# Shaping a nanobody against a Bacillales glyoxalase

The target was a glyoxalase from Bacillales. The site ran from a helical face (Glu81 to Gln89) along a loop (Asp93 to Glu101) and onto strands bearing Lys104, Tyr107, Tyr109 and Arg115. The structures and binding outcomes described here were computed, and none was measured.

Target sequence: MTEYLESIHHVQLAAPVGGEEKARRFYKDILGFTEVEKPAQMRANGGCWFEQGSISLHIGIETPFVPAERAHPALYTSHLEDLAERLQQYQIDVEFDTRYEGYKRFYVYDPFRNRIEILQRES

Starting nanobody: QVQLQESGGGLVQAGGSLRLSCVASGRISDDYTMVWFRQAPGKERKFVAAIQDERTMYAESVKGRFTISRDNAKNTVHLQMNSLKPEDTAVYYCHSYDHLLRVSYWGKGTQVTVSS

Backbone model:
């Protein structure tokens, strides 16, 4: 069978109108992403683009905005416990989950209630 | 509404053991994760251990010394703490996340003090 797909290019999440600064506080200032410039033809739509390592994450403006109940990205880390502690320093709750054998993981919610899964392989 | 009540804390000498319990009361679904966190004075809360569906997870600093378990007949979770060290001194909090209702609850904490 032909492998038509190769990799994830980016993940798109959404935020309500005016959510850009909250997105920067969460993804850039807390999670350590770098904000990158959007193409000129897309800037009028608002939102922010972020990168960290091989991760490309886009926050688009959506009206009306309602966070998905189940849909979410999952991001690897080798610093799960340190990141959980950092999130709590910023008064952001983390919701640990043990159901995925071979991994340590927790869920965290961005300012718009988008669910983000953070996981690390158990050694 | 769920209430969590921790018990079993106290003063113990280094190398000793304590057993913490957390009892959940109220309307609880069958799909929840129970977590122990701890907070030393002037420090942030840190993850200690979690249990869900008989699967467990431990912080590296307690692995091999602490054991989390659940009483299948009751809404009770235990944390067996062996080989205690002064750095284990903290308030230990029970936390519950109900995956069906998507709500979380916190206990009020129980003090564990390990003297050298």
């Amino acid at each position: 069978m032909t492998e038509y797909l190769e990799s994830i290019h980016h993940v798109q999440l959404a935020a309500p109108v005016g959510g850009e600064e909250k997105a920067r506080r969460f993804y850039k200032d807390i999670l350590g992403f770098t904000e990158v410039e959007k193409p000129a033809q897309m800037r009028a739509n608002g939102g922010c683009w972020f990168e960290q390592g091989s991760i490309s994450l886009h926050i688009g403006i959506e009206t009306p905005f309602v966070p998905a109940e189940r849909a979410h990205p999952a991001l690897y880390t080798s610093h799960l416990e340190d990141l959980a502690e950092r999130l709590q320093q910023y008064q952001i709750d983390v919701e640990f989950d043990t159901r995925y054998e071979g991994y340590k993981r927790f869920y965290v919610y961005d300012p718009f209630r988008n669910r983000i899964e953070i996981l690390q392989r158990e050694s | 509404q769920v209430q969590l009540q921790e018990s079993g804390g106290g003063l113990v000498q280094a190398g000793g053991s304590l057993r913490l319990s957390c009892v959940a009361s109220g309307r609880i679904s069958d799909d929840y994760t129970m977590v122990w966190f701890r907070q030393a004075p002037g420090k942030e809360r840190k993850f200690v251990a979690a249990i869900q569906d008989e699967r467990t997870m431990y912080a590296e600093s307690v692995k091999g010394r602490f054991t989390i378990s659940r009483d299948n007949a009751k809404n009770t979770v235990h944390l067996q703490m062996n080989s205690l060290k002064p750095e284990d001194t903290a308030v230990y909090y029970c936390h519950s996340y109900d995956h069906l209702l998507r709500v979380s609850y916190w206990g009020k904490g129980t003090q564990v003090t390990v003297s050298s």

Numbering is sequential along each chain, with no antibody scheme applied. Every change was made in the binder, and each candidate was compared with the working design, the best so far. CDR1, CDR2 and CDR3 are the nanobody's variable loops.

## T33R and Q52L

Thr33 in CDR1 grazed target Phe96, while Gln52 in CDR2 hydrogen-bonded to target Thr98 and lay against Arg99. The predicted grip loosened greatly, and no reliable pose emerged. Arginine may have crowded the loop, or leucine may have removed useful polarity.

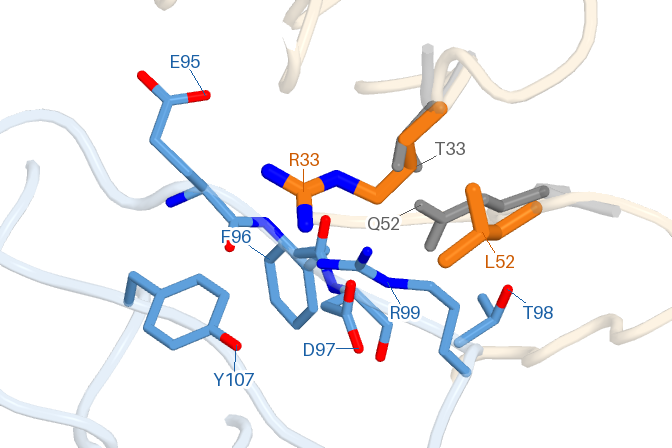
T33R and Q52L overlaid on the earlier pose near target Phe96, Thr98 and Arg99, with old side chains gray, new ones orange and target residues blue. Throughout, dashed lines are the polar contacts of just the one model drawn; some don't hold up in repeat predictions, and the text doesn't count them.

## D31R and R102N

Asp31 in CDR1 brushed target Arg99. Arg102 in CDR3 hydrogen-bonded to target Tyr109 and the Glu69 backbone. The pair brought a large predicted loss, with no dependable placement. Arg31 could have been repelled by target Arg99, and asparagine probably lacked arginine's reach.

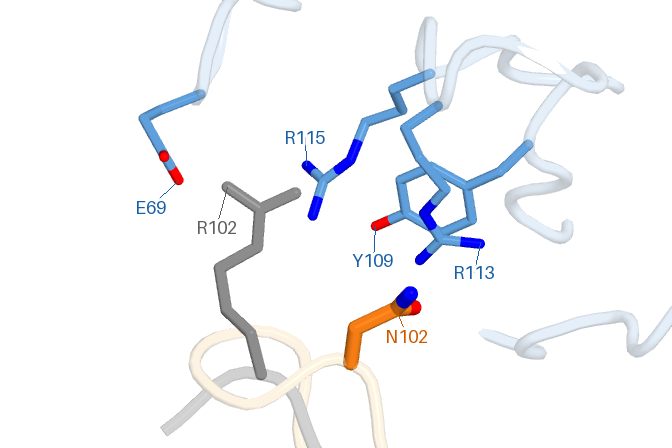
R102N overlaid on the earlier pose near target Glu69, Tyr109 and Arg115.

## T33V and S104R

Thr33 lightly touched target Phe96, as Ser104 in CDR3 did target Glu95. With these changes, the binder was predicted to hold about as firmly as before, and neither was kept. Val33 remained peripheral, while Arg104 formed salt bridges with target Asp93 and Glu95. Losing the Thr33 hydroxyl may have offset that attraction.

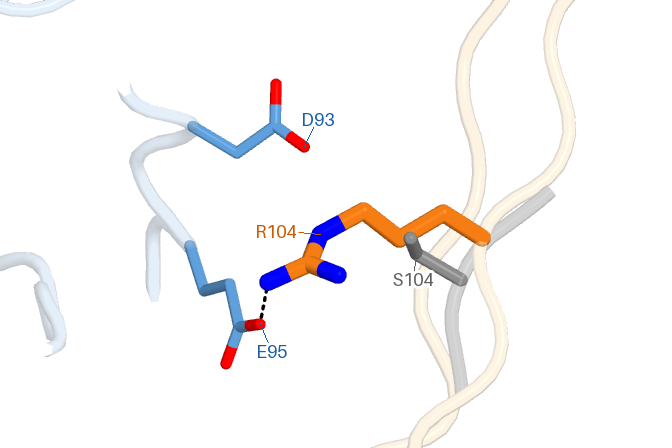
S104R beside target Asp93 and Glu95.

## A50T and H95N

Ala50 in CDR2 sat at the edge of contact with target Phe96 and Thr98, and His95 in CDR3 hydrogen-bonded to target Glu95. The changes pushed predicted binding sharply downward and left the pose uncertain. Threonine may have been too bulky, or asparagine too short.

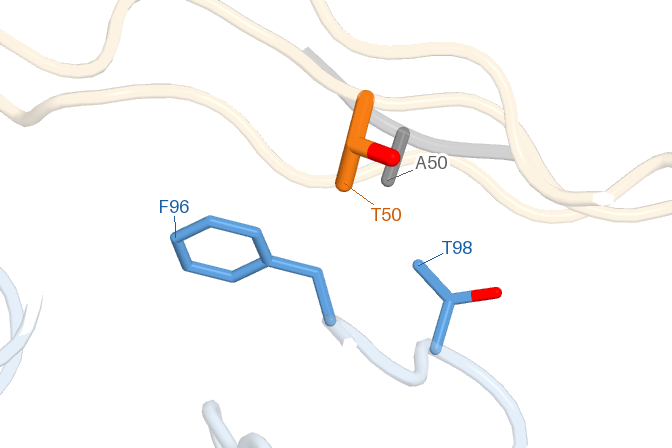
A50T near target Phe96 and Thr98.

## T56P and S104R

Thr56 in CDR2 skimmed target Thr98, and Ser104 skimmed target Glu95. Following these changes, predicted binding was enhanced, and both entered the working design.

Arg104 packed against target Asp93 and formed a salt bridge with Glu95, a natural match for this acidic patch. Pro56 made no lasting contact but may have stiffened CDR2. Since S104R had brought no net gain alongside T33V, the arginine could not be credited alone.

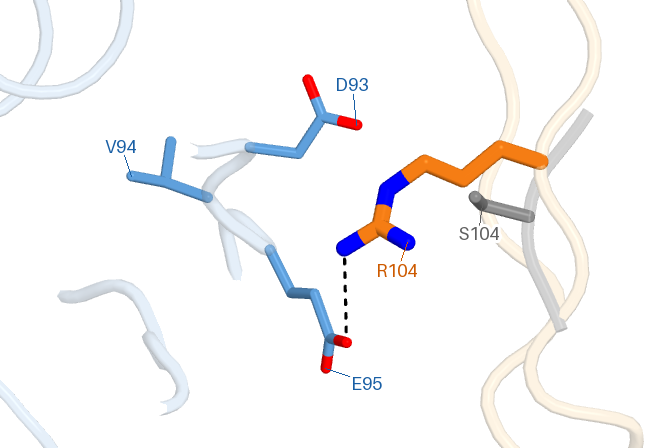
S104R beside target Asp93, Val94 and Glu95.

## Q52T and H99F

Gln52 hydrogen-bonded to target Thr98, while His99 in CDR3 grazed target Phe96 and Asp97. Judged against the working design, the pair conferred diminished predicted binding and was dropped. Thr52 added hydrogen bonding and packing with target Thr98, whereas Phe99 only brushed target Arg115. These contacts did not explain the decline.

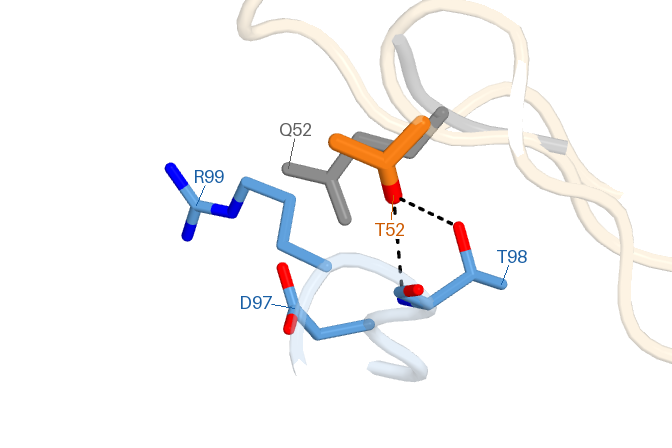
Q52T beside target Asp97, Thr98 and Arg99.

## A50H and R104K

Ala50 lay just within reach of target Phe96 and Thr98, and Arg104 paired with target Glu95. The modelled grip weakened drastically, without a credible pose. Lysine preserved the charge, and even serine had been tolerated at 104, so crowding by His50 seemed the likelier cause.

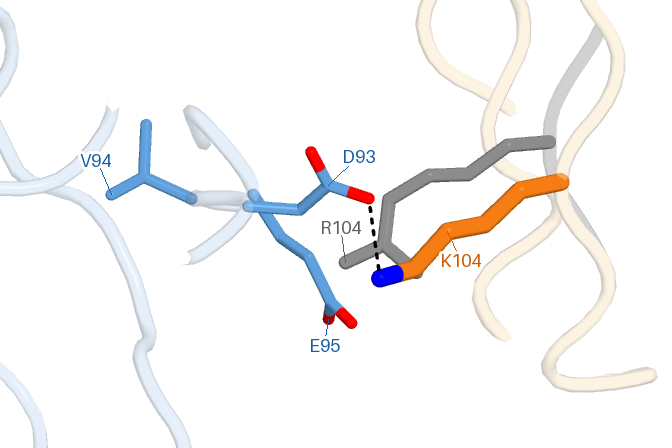
R104K near target Asp93, Val94 and Glu95.

## H99F and L100S

In CDR3, His99 had only glancing contact with target Phe96 and Asp97, and Leu100 had no stable partner. The pair was a gain for predicted binding, and both changes were carried forward.

Phe99 now packed against target Glu95 and Tyr107, which it had not done in the earlier H99F candidate. Ser100 stayed clear of the target. Replacing a greasy, unpartnered leucine may have let the loop seat the aromatic ring.

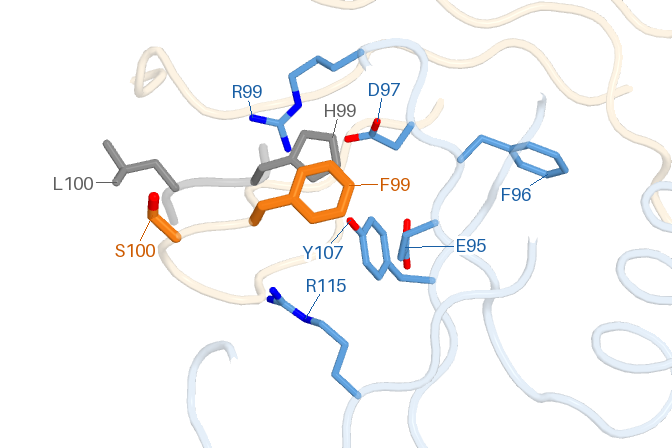
H99F and L100S near target Glu95, Tyr107 and Arg115.

## A50I and Y97R

Ala50 bordered target Phe96 and Thr98. Tyr97 in CDR3 packed against target Glu95 and Tyr109 and hydrogen-bonded to the latter. This candidate was predicted to hold far less firmly and found no convincing pose. Every enlargement of Ala50 had now accompanied that result, suggesting a tight space, although a second change was always present.

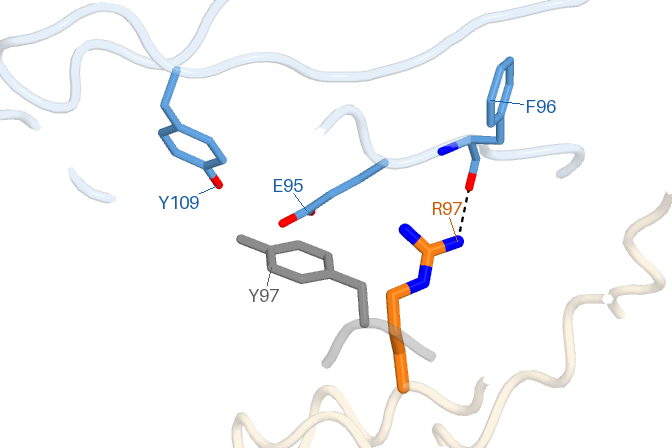
Y97R near target Glu95, Phe96 and Tyr109.

## H95N and Y97P

His95 hydrogen-bonded to target Glu95, and Tyr97 spanned target Glu95 and Tyr109. The changes drove predicted binding steeply downward. Asn95 had no consistent contact, and Pro97 touched only target Glu95. A salt bridge that binder Asp31 had by then formed with target Arg99 also vanished. The shorter side chains probably left CDR3 poorly anchored.

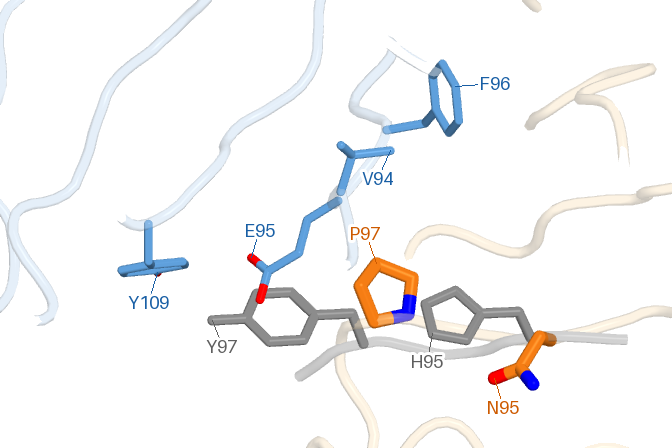
H95N and Y97P near target Glu95 and Tyr109.

## A59L and Y97I

Ala59 in CDR2 brushed target Glu81, while Tyr97 engaged target Glu95 and Tyr109. Following these changes, predicted binding was greatly reduced. Leu59 added no real contact. Ile97 kept target Glu95 but lost Tyr109, and binder His95 lost its hydrogen bond, suggesting that hydrophobic bulk could not replace tyrosine.

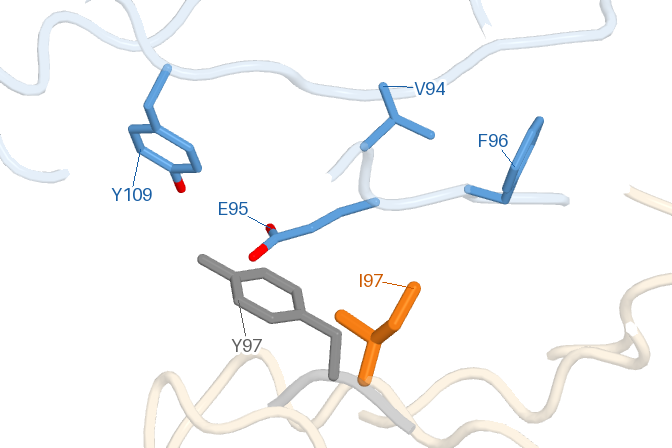
Y97I near target Glu95 and Tyr109.

## A59H and Y97W

Ala59 was marginal to target Glu81, and Tyr97 offered its ring and hydroxyl to target Tyr109. Against the working design, the pair conferred much weaker predicted binding. His59 gained a hydrogen bond to target Glu81, but Trp97 packed only against target Glu95. The new bond apparently could not offset losses at Tyr109 and elsewhere.

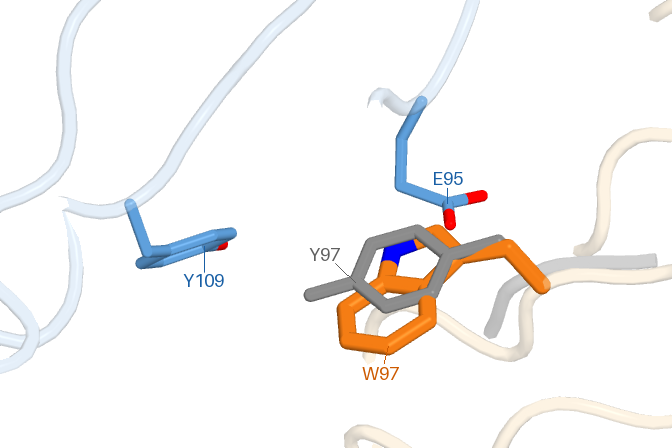
Y97W near target Glu95 and Tyr109.

## I51N and Y97W

Ile51 in CDR2 grazed target Thr98, and Tyr97 again held target Glu95 and Tyr109. The predicted grip slackened considerably. Asn51 remained peripheral. Trp97 packed against both of tyrosine's partners but made no hydrogen bond to target Tyr109. That pointed to the hydroxyl as important, though replacing Ile51 could also have disturbed the fold.

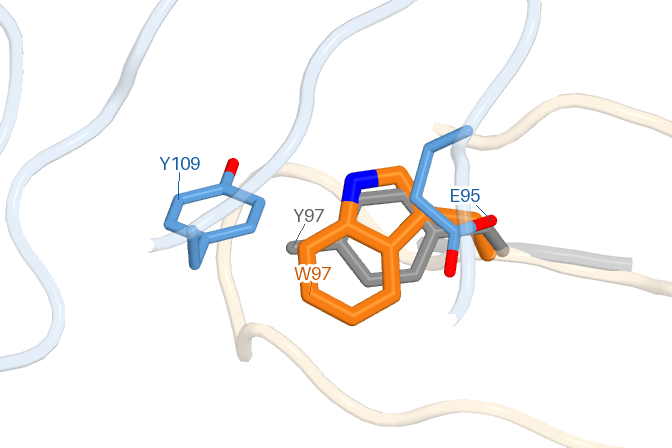
Y97W beside target Glu95 and Tyr109.

## T33I and A59Q

In the working design, Thr33 now hydrogen-bonded to the backbone of target Phe96, while Ala59 skimmed target Glu81. The pair amounted to a heavy predicted loss, with no trustworthy pose. Isoleucine lacks the hydroxyl, but so did the better-tolerated valine, so its extra bulk or Gln59 may have been responsible.

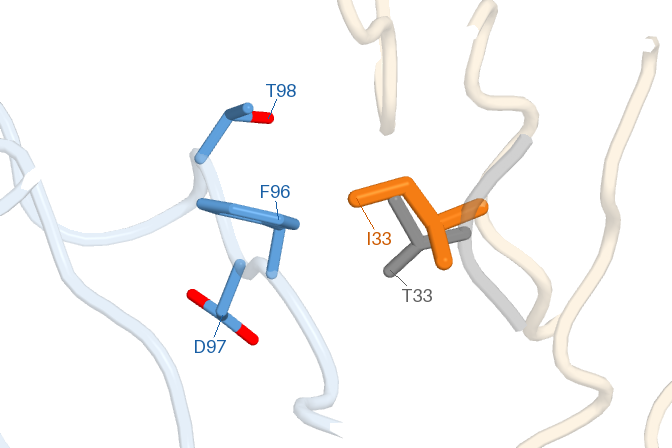
T33I near target Phe96, Asp97 and Thr98.

## Q52T and M57L

In CDR2, Gln52 made a backbone hydrogen bond to target Thr98 and lay against Arg99. Met57 packed against target Phe96, Thr98 and Lys104. With these changes, the binder was predicted to hold more firmly, and both were kept.

Thr52 added hydrogen bonding and packing with target Thr98, and Leu57 retained methionine's partners. Binder Phe37 also reached target Val94. Shorter, less flexible side chains may have fitted the loop more snugly. Because Q52T had earlier appeared in a weaker candidate, any benefit seemed to depend on context.

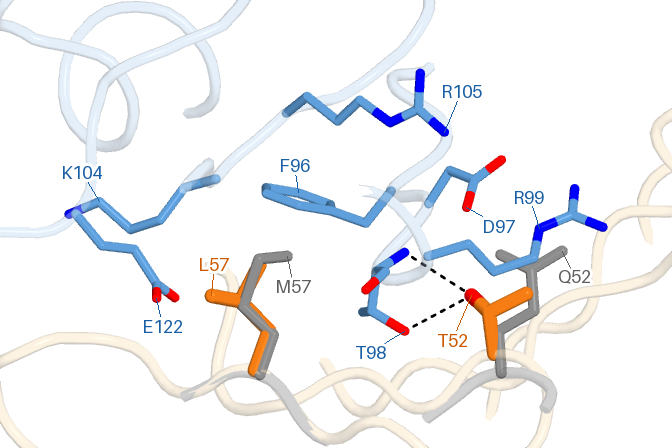
Q52T and M57L beside target Phe96, Thr98, Arg99 and Lys104.

## T52S and R55K

Thr52 hydrogen-bonded to target Thr98. Arg55, also in CDR2, lay along target Thr98 and Arg99 and formed a salt bridge with Glu101. The changes pushed predicted binding downward and were dropped.

Ser52 preserved threonine's contacts, but Lys55 left target Arg99 and Glu101 and paired with Glu122. Binder Thr33 and Phe37 also lost contacts with target Phe96. Arginine's broad, flat tip probably suited this surface better than lysine's amine.

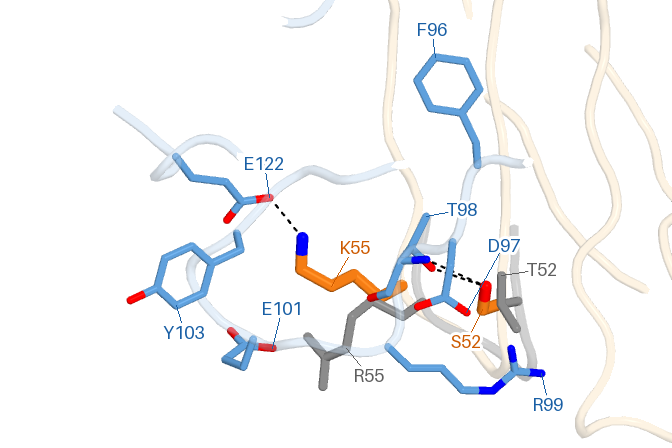
T52S and R55K near target Thr98, Arg99, Glu101 and Glu122.

## T52H and R55G

Thr52 and Arg55 together held target Thr98 and Arg99, with Arg55 extending to Glu101. Following these changes, predicted binding was severely reduced, and the pose could not be assigned. Glycine removed the side chain that made the salt bridge, and histidine's ring may have fitted poorly.

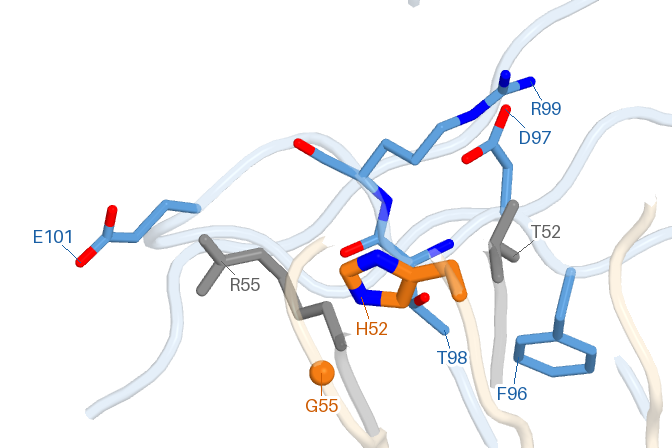
T52H and R55G overlaid on the earlier pose near target Thr98, Arg99 and Glu101.

## The resulting design

The best design carried Q52T, T56P, M57L, H99F, L100S and S104R. It was predicted to bind far better than the starting nanobody, with a confidently modelled interface.

Final sequence: QVQLQESGGGLVQAGGSLRLSCVASGRISDDYTMVWFRQAPGKERKFVAAITDERPLYAESVKGRFTISRDNAKNTVHLQMNSLKPEDTAVYYCHSYDFSLRVRYWGKGTQVTVSS

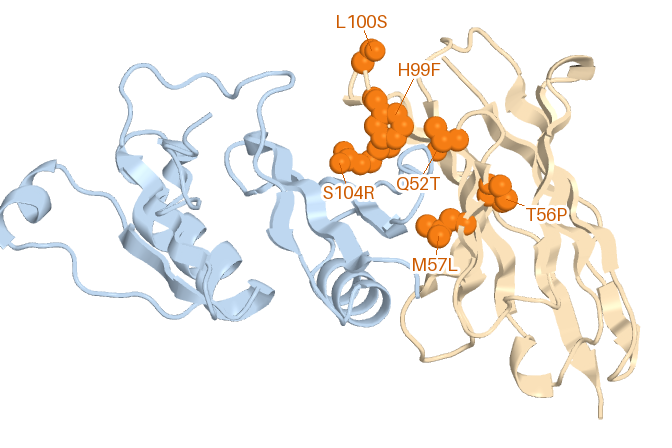
The final complex, with the target pale blue, the binder pale orange and side chains that differ from the start as orange spheres.

## What this target wants from a binder

The predictions favored a binder that gripped the target's Asp93 to Glu101 loop along its length. Target Phe96 was surrounded by the binder's hydrophobic Val35, Phe37, Phe47 and Leu57, while binder Thr33 bonded to its backbone. Target Thr98 suited a small hydroxyl side chain at binder position 52.

Around this core, the models favored complementary charges: binder Arg55 with target Glu101, Arg104 with target Asp93 and Glu95, Asp31 with target Arg99, and Glu60 with target Lys104. In CDR3, they favored His95 against target Glu95, Tyr97 against target Tyr109, Phe99 against target Tyr107, and a long Arg102 reaching the target backbone around Glu69.

The predictions argued against enlarging binder Ala50 or Ala59, adding bulk at Thr33, and replacing His95, Tyr97 or Arg55, even with similar residues. Because changes always came in pairs, these preferences remained inferences, best supported where different pairings agreed, as at Ala50 and Tyr97.